Q: The target is a SAM-dependent methyltransferase from Alteromonadales.

Target sequence: MTASALLQQYSTLFQPSGKPVLDLACGAGHNGLYLHQQQIPTIFADQNQTALTSIAAVSGVSTEQCWQVDFEHGEQQLPANHYQGIVVFRYLHRPLIDAIKQAVCSGGIVIYETFTVENRQFGRPNRDAFLLQLGELKAMFSDWECLHYFEGIERNPNRAIAQIVCKKP

Starting minibinder: QPPFRFDFDDDDDEFFAYEENAAEFRRRLKRIAAYFRRSGYSELIAELQKIIHRLERGEFDEQDYENARILIEFYEFLARQ

Here is the predicted structure of the unmutated complex.
């Protein structure tokens, strides 16, 4: 289990100081831990406390970097203009997109990768709530500078995904 | 609801994708717990033992699945170090 190839390719866009990068819905924290190991200030956000307990056990990670939060069922909001970037992998909650965009600082970076509706042919996920429509991810960030976009089928393993790397004006 | 990955309610049995039975799964979790013990991750041992206990009692639920999956993924991350 390693950090996403997309993140590894574009992590040089993040600065090793200043405002943090948010690993949003981070799970076991592979992506955020990669950034942390690169000396990039990182916050790990997830509703699952077992995930955050695991991340906090890594040497050099402080509990202050871990944020237990349910973005779908609470009053918790992403703070505006707080992050130099937000990374989102294998997670989709459409009502949160505007909050993500407001939470990134001007000139900040979003890296977003998750499954599209074409992934049904390969198994999971297969519910519309968890699957991007074709073109949807690009449209969500159409007012930002697009540094990278991919939407299609990857092989070995088979998956249908969309990826964007974009910069806030 | 899903933190990093999509939910169980896709009705797929990915957790046991190669038809690992409960006894085999329990042995795998016990091996991972032994690794955490040797490596000094005492907080993770307690979490994993709760899951093993609930599995032995037939009380394994969706939350236990989610937590076990996270701990297995974290073990795999550590093993690559």

A: All structures and outcomes here are computed, not measured, with each effect drawn from a comparison of predicted interfaces.

Q: What do Phe4Lys, Phe6Leu and Asp12Gln do in the binder's opening loop?

A: Predicted binding is about the same, so the starting design stays. Phe4 rests on the target's Ala25 and Phe6 on its Phe130. In a shifted pose, Lys4 only grazes target Phe130 and Leu6 target Tyr91, while position 12 has no stable contact either way. The two rings seem dispensable.

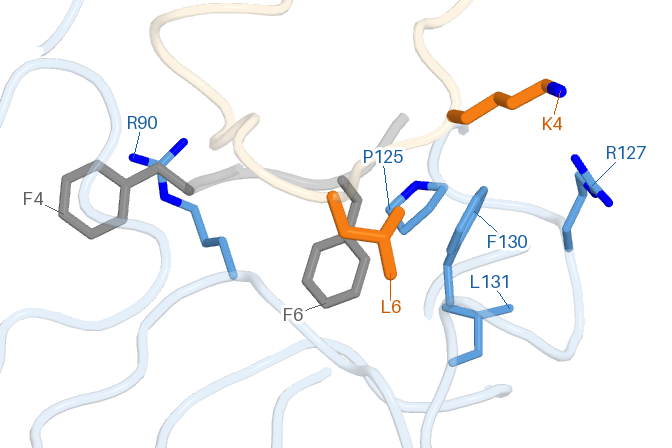
Phe4Lys and Phe6Leu near target Arg90, Pro125 and Phe130, with old side chains gray, new ones orange and target residues blue. Only one of the repeated predictions is pictured each time, with dashes for its possible hydrogen bonds; the discussion ignores those that don't recur across predictions.

Q: What about Leu44Phe in helix 2, with Phe74Tyr and Phe77Tyr in helix 3?

A: This step ranks worse and is dropped. In the starting design, Leu44 lies against the target's Thr53 and Ser54, Phe74 against Ser54 and Val58, and Phe77 against His30 and Leu33. The variant cannot be placed reliably. All three side chains grow, so crowding is plausible, but none can be singled out.

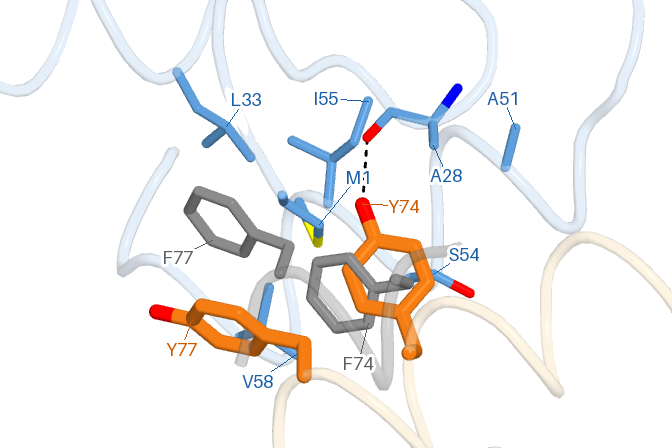
Phe74Tyr and Phe77Tyr beside target Leu33, Ser54 and Val58.

Q: And Glu43Asp in helix 2, with Glu66Gln and Phe77Ile in helix 3?

A: The predicted effect is neutral, and they are not kept. Position 43 stays at the fringe near target Thr53, and position 66 loses a faint touch on target Asn48. Ile77 keeps the target's His30 but loses Leu33. As the pose moves, binder Glu73 gains a hydrogen bond to that histidine while binder Tyr41 leaves target Ala57, so gains and losses may cancel.

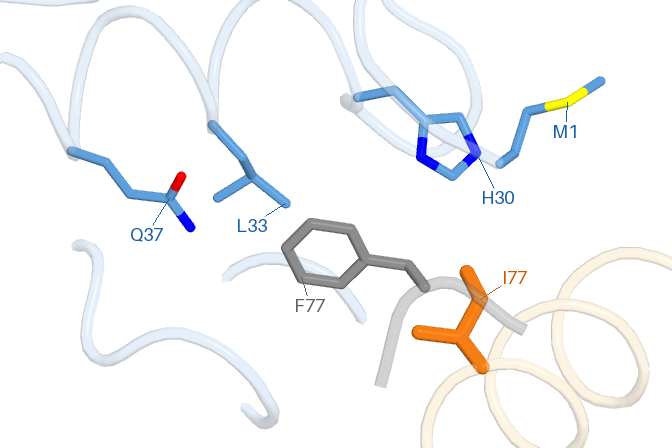
Phe77Ile near target His30, Leu33 and Gln37.

Q: How does Pro2Ser fare, near the binder's N-terminus?

A: It ranks about level and is set aside. Pro2 only brushes the target's Gln47, and Ser2 finds no regular partner. The pose shifts, but proline's rigidity appears to matter little here.

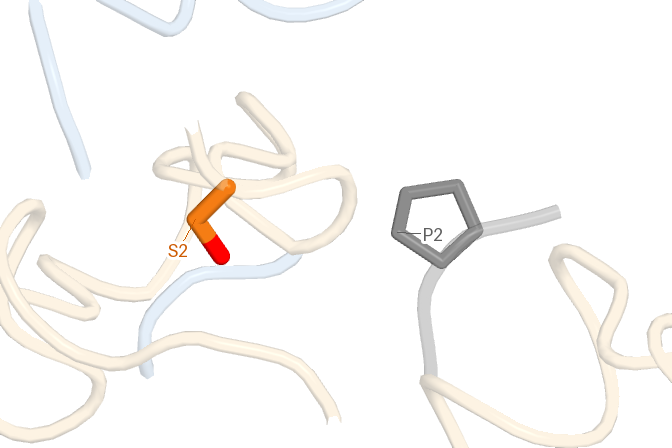
Pro2Ser, with no target residue close enough to be drawn.

Q: What happens with Gln1Ser and Arg5Pro in the loop, plus Phe77Tyr in helix 3?

A: This design is predicted to bind more tightly and becomes the best design so far, with all three carried forward. Position 1 has no lasting contact before or after. Arg5 sits near the target's Arg90, so proline removes a likely repulsion between positive charges. Tyr77 trades packing on target His30 and Leu33 for a hydrogen bond to Gln37, which phenylalanine's side chain cannot make.

The pose also shifts, bringing binder Phe74 against target Ala28 and Ile55 and moving binder Arg69 away from target Arg90. No substitution can take the credit alone, though the result suggests Tyr77 was not by itself the trouble in the second step.

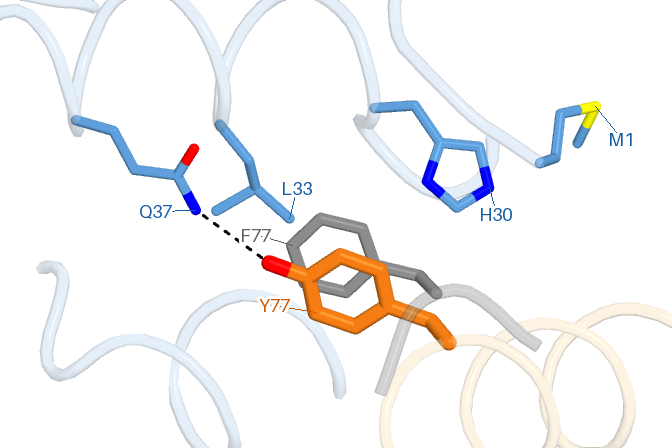
Phe77Tyr beside target His30, Leu33 and Gln37.

Q: What does Arg28Leu do in helix 1?

A: Predicted binding is essentially unchanged, and Arg28 stays. Neither side chain engages the target, which probably explains why swapping a charge for a hydrocarbon goes unnoticed.

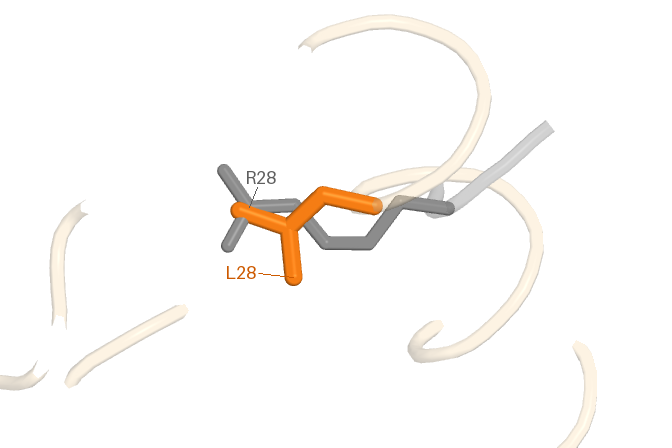
Arg28Leu, with no target residue near enough to show.

Q: And Phe4Tyr in the loop?

A: It ranks alongside the best design so far and is not adopted. Phe4 has no stable contact in that design, whereas Tyr4 nestles against the target's Arg90, Pro125 and Phe130 and hydrogen-bonds to the Phe130 backbone. Binder Ile70 loses target Asn48 as the pose moves, but the contacts don't clearly explain why nothing is gained.

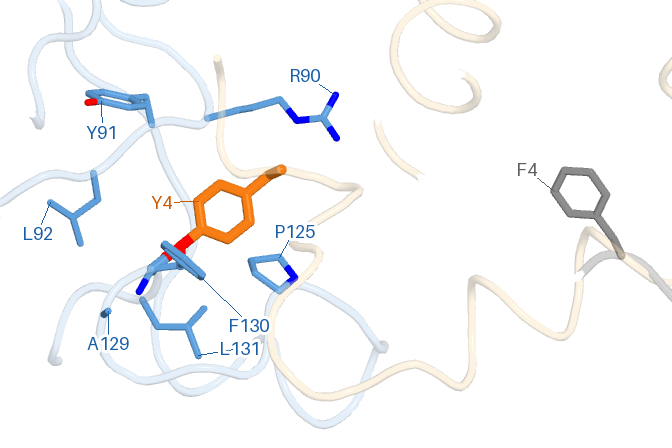
Phe4Tyr among target Arg90, Pro125 and Phe130.

Q: What comes of Glu47Asp in helix 2, with Glu66Val and Arg80Ala in helix 3?

A: They are expected neither to help nor to hurt, and are left behind. Glu47 packs against and hydrogen-bonds to the target's Thr50, which the shorter aspartate scarcely reaches. Position 66 skims target Asn48 either way, and Ala80 gives up a slight touch on target Met1. Binder Glu73 settles onto target His30, perhaps compensating.

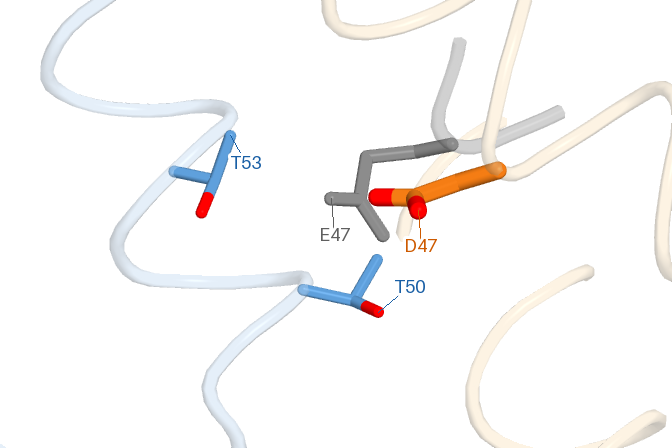
Glu47Asp next to target Thr50 and Thr53.

Q: How about Asp12Ser in the loop?

A: The ranking hardly moves, so Asp12 remains. The aspartate has no steady partner, while serine hydrogen-bonds to the target's Arg124. Meanwhile the bond from binder Tyr77 to target Gln37 disappears, which may offset it.

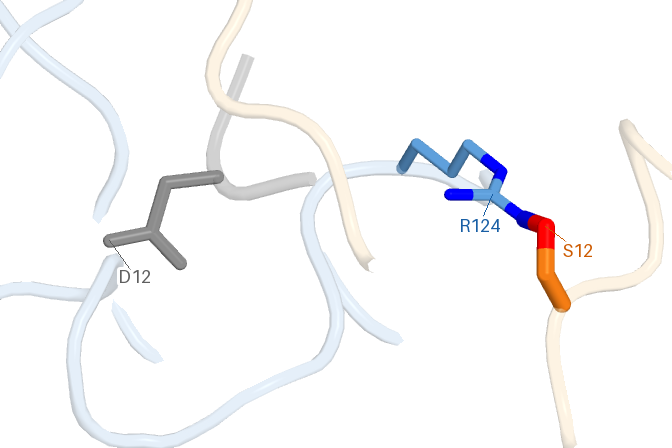
Asp12Ser near target Arg124.

Q: What does Asp9Tyr do in the same loop?

A: Its predicted effect is negligible, and it is not retained. Asp9 hydrogen-bonds through its backbone to the target's Arg124, and Tyr9 packs against that arginine instead. Aromatic rings often suit arginine, but this looks like an even trade.

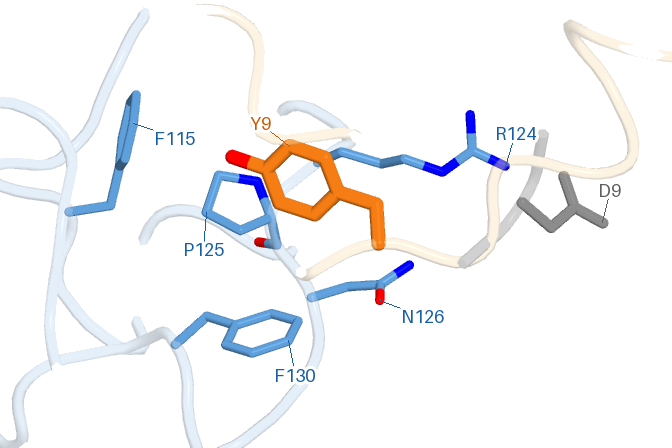
Asp9Tyr near target Arg124, Pro125 and Asn126.

Q: And Asp13Glu, also in the loop?

A: Binding is predicted to stay much as it is, and Asp13 is kept. The pose shifts, but the charge is the same and neither the short nor the long acid holds on to the target.

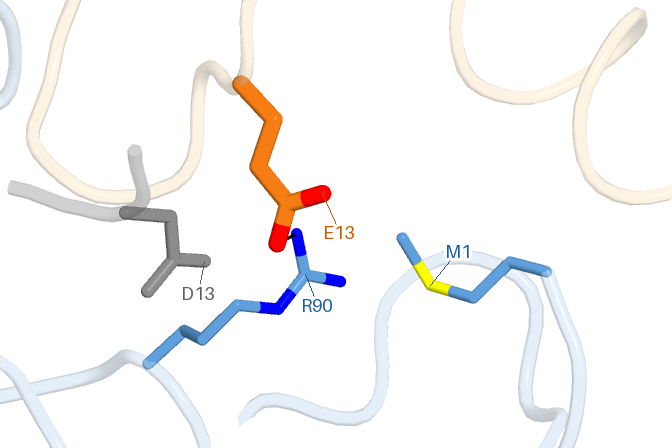
Asp13Glu with target Met1 and Arg90.

Q: What happens with Ile70His in helix 3?

A: Predicted binding is far weaker, and the substitution is rejected. Ile70 fits against the target's Asn48 and Ala51, while with histidine no trustworthy pose emerges. A flat, polar ring probably suits this spot poorly compared with a branched hydrocarbon.

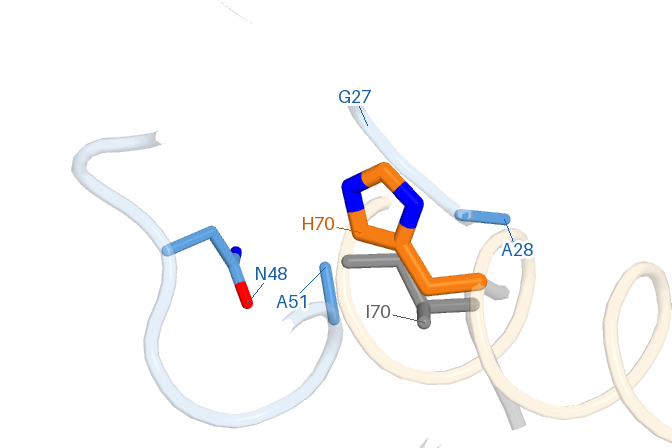
Ile70His beside target Ala28, Asn48 and Ala51.

Q: What about Ile70Val, Glu73Asp and Phe74Tyr, all in helix 3?

A: They rank far worse and are discarded. Beforehand, Ile70 contacts the target's Asn48 and Ala51, Glu73 lightly touches Met1, Ala28 and His30, and Phe74 sits among Ala28, Ser54, Ile55 and Val58. The variant's placement is too uncertain to read. Valine may leave a gap, aspartate may fall short, or tyrosine's hydroxyl may lack room. Tyr74 also appears in the other combination that loses its pose, but is never tested alone.

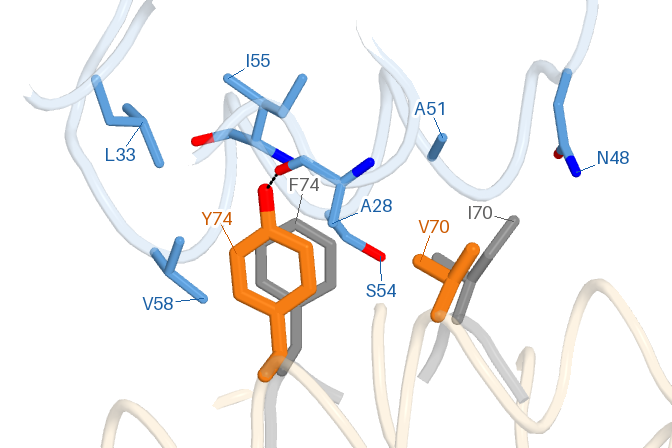
Phe74Tyr and Ile70Val near target Asn48, Ala51, Ser54 and Val58.

Q: How does Asp10Asn fare in the loop?

A: It makes no real difference to predicted binding and is not carried forward. Asp10 has no consistent contact, and Asn10 just brushes the target's Arg124. The negative charge seems to contribute little in this design.

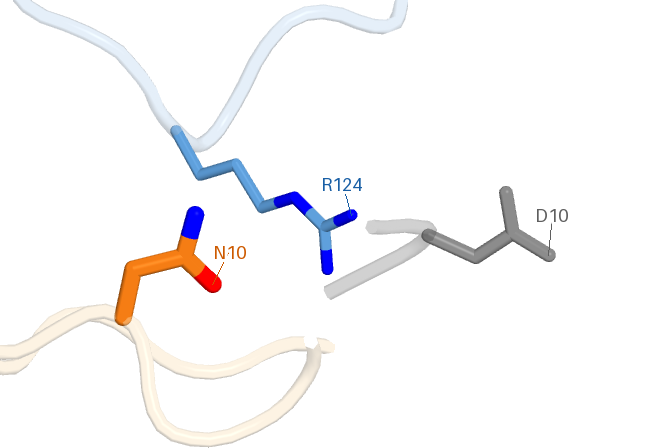
Asp10Asn near target Arg124.

Q: And Phe74Gly in helix 3?

A: The design is predicted to bind far more tightly and becomes the best design so far. Phe74 presses on the target's Ala28, Ser54, Ile55 and Val58, whereas glycine makes only glancing contact with Ser54 and Val58. The binder repositions: its Leu44 gains target Thr53, its Tyr77 gains Leu33, and its Ile70 trades Asn48 for Thr50.

Glycine usually destabilizes a helix, and removing a large hydrophobic side chain usually costs packing. The likely reading is that the ring acts as a wedge, and its neighbours seat better without it. That also fits the poor showing of both Tyr74 variants.

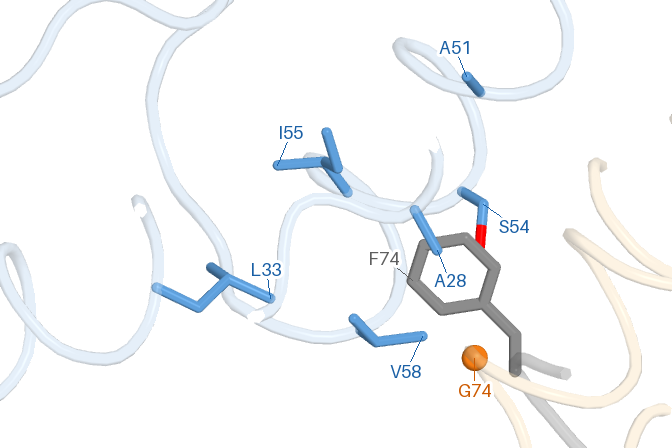
Phe74Gly facing target Ala28, Ser54, Ile55 and Val58.

Q: Which design is best overall?

A: The one carrying Gln1Ser, Arg5Pro, Phe74Gly and Phe77Tyr. It ranks far better than the start, and its interface is predicted with confidence.

Final sequence: SPPFPFDFDDDDDEFFAYEENAAEFRRRLKRIAAYFRRSGYSELIAELQKIIHRLERGEFDEQDYENARILIEGYEYLARQ

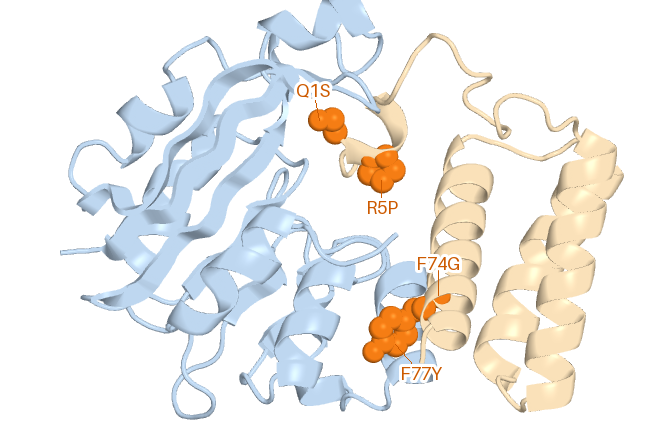
The whole final complex, with the target pale blue, the binder pale orange and side chains that differ from the start as orange spheres.

Q: What does this target want from a binder?

A: The predictions favor binder helices 2 and 3 fitting closely along the target's helix from Thr50 to Val58. Hydrophobic side chains do the packing: Tyr41 and Leu44 on target Ala57, Ile70 and Leu71 on Thr50, and Leu78 on Val58. Among them, position 74 does best with glycine, though other small residues are untested.

Polar groups surround this core. Binder Glu47 hydrogen-bonds to target Thr50, Asn67 to Asn48, Glu73 to His30, and Arg80 to the Met1 backbone. Binder Gln81 and Tyr77 both bond to target Gln37, and the tyrosine's ring also covers Leu33. Not every bond seems essential, since a variant with Asp47 and Ala80 ranks about level.

The predictions argue against a bulky ring at binder position 74, histidine at 70 and, more tentatively, positive charge near the target's Arg90. The opening loop reaches target Asn126 and Phe130 but tolerates many substitutions, and new contacts there bring no predicted gain. The fit of the helices appears to matter most.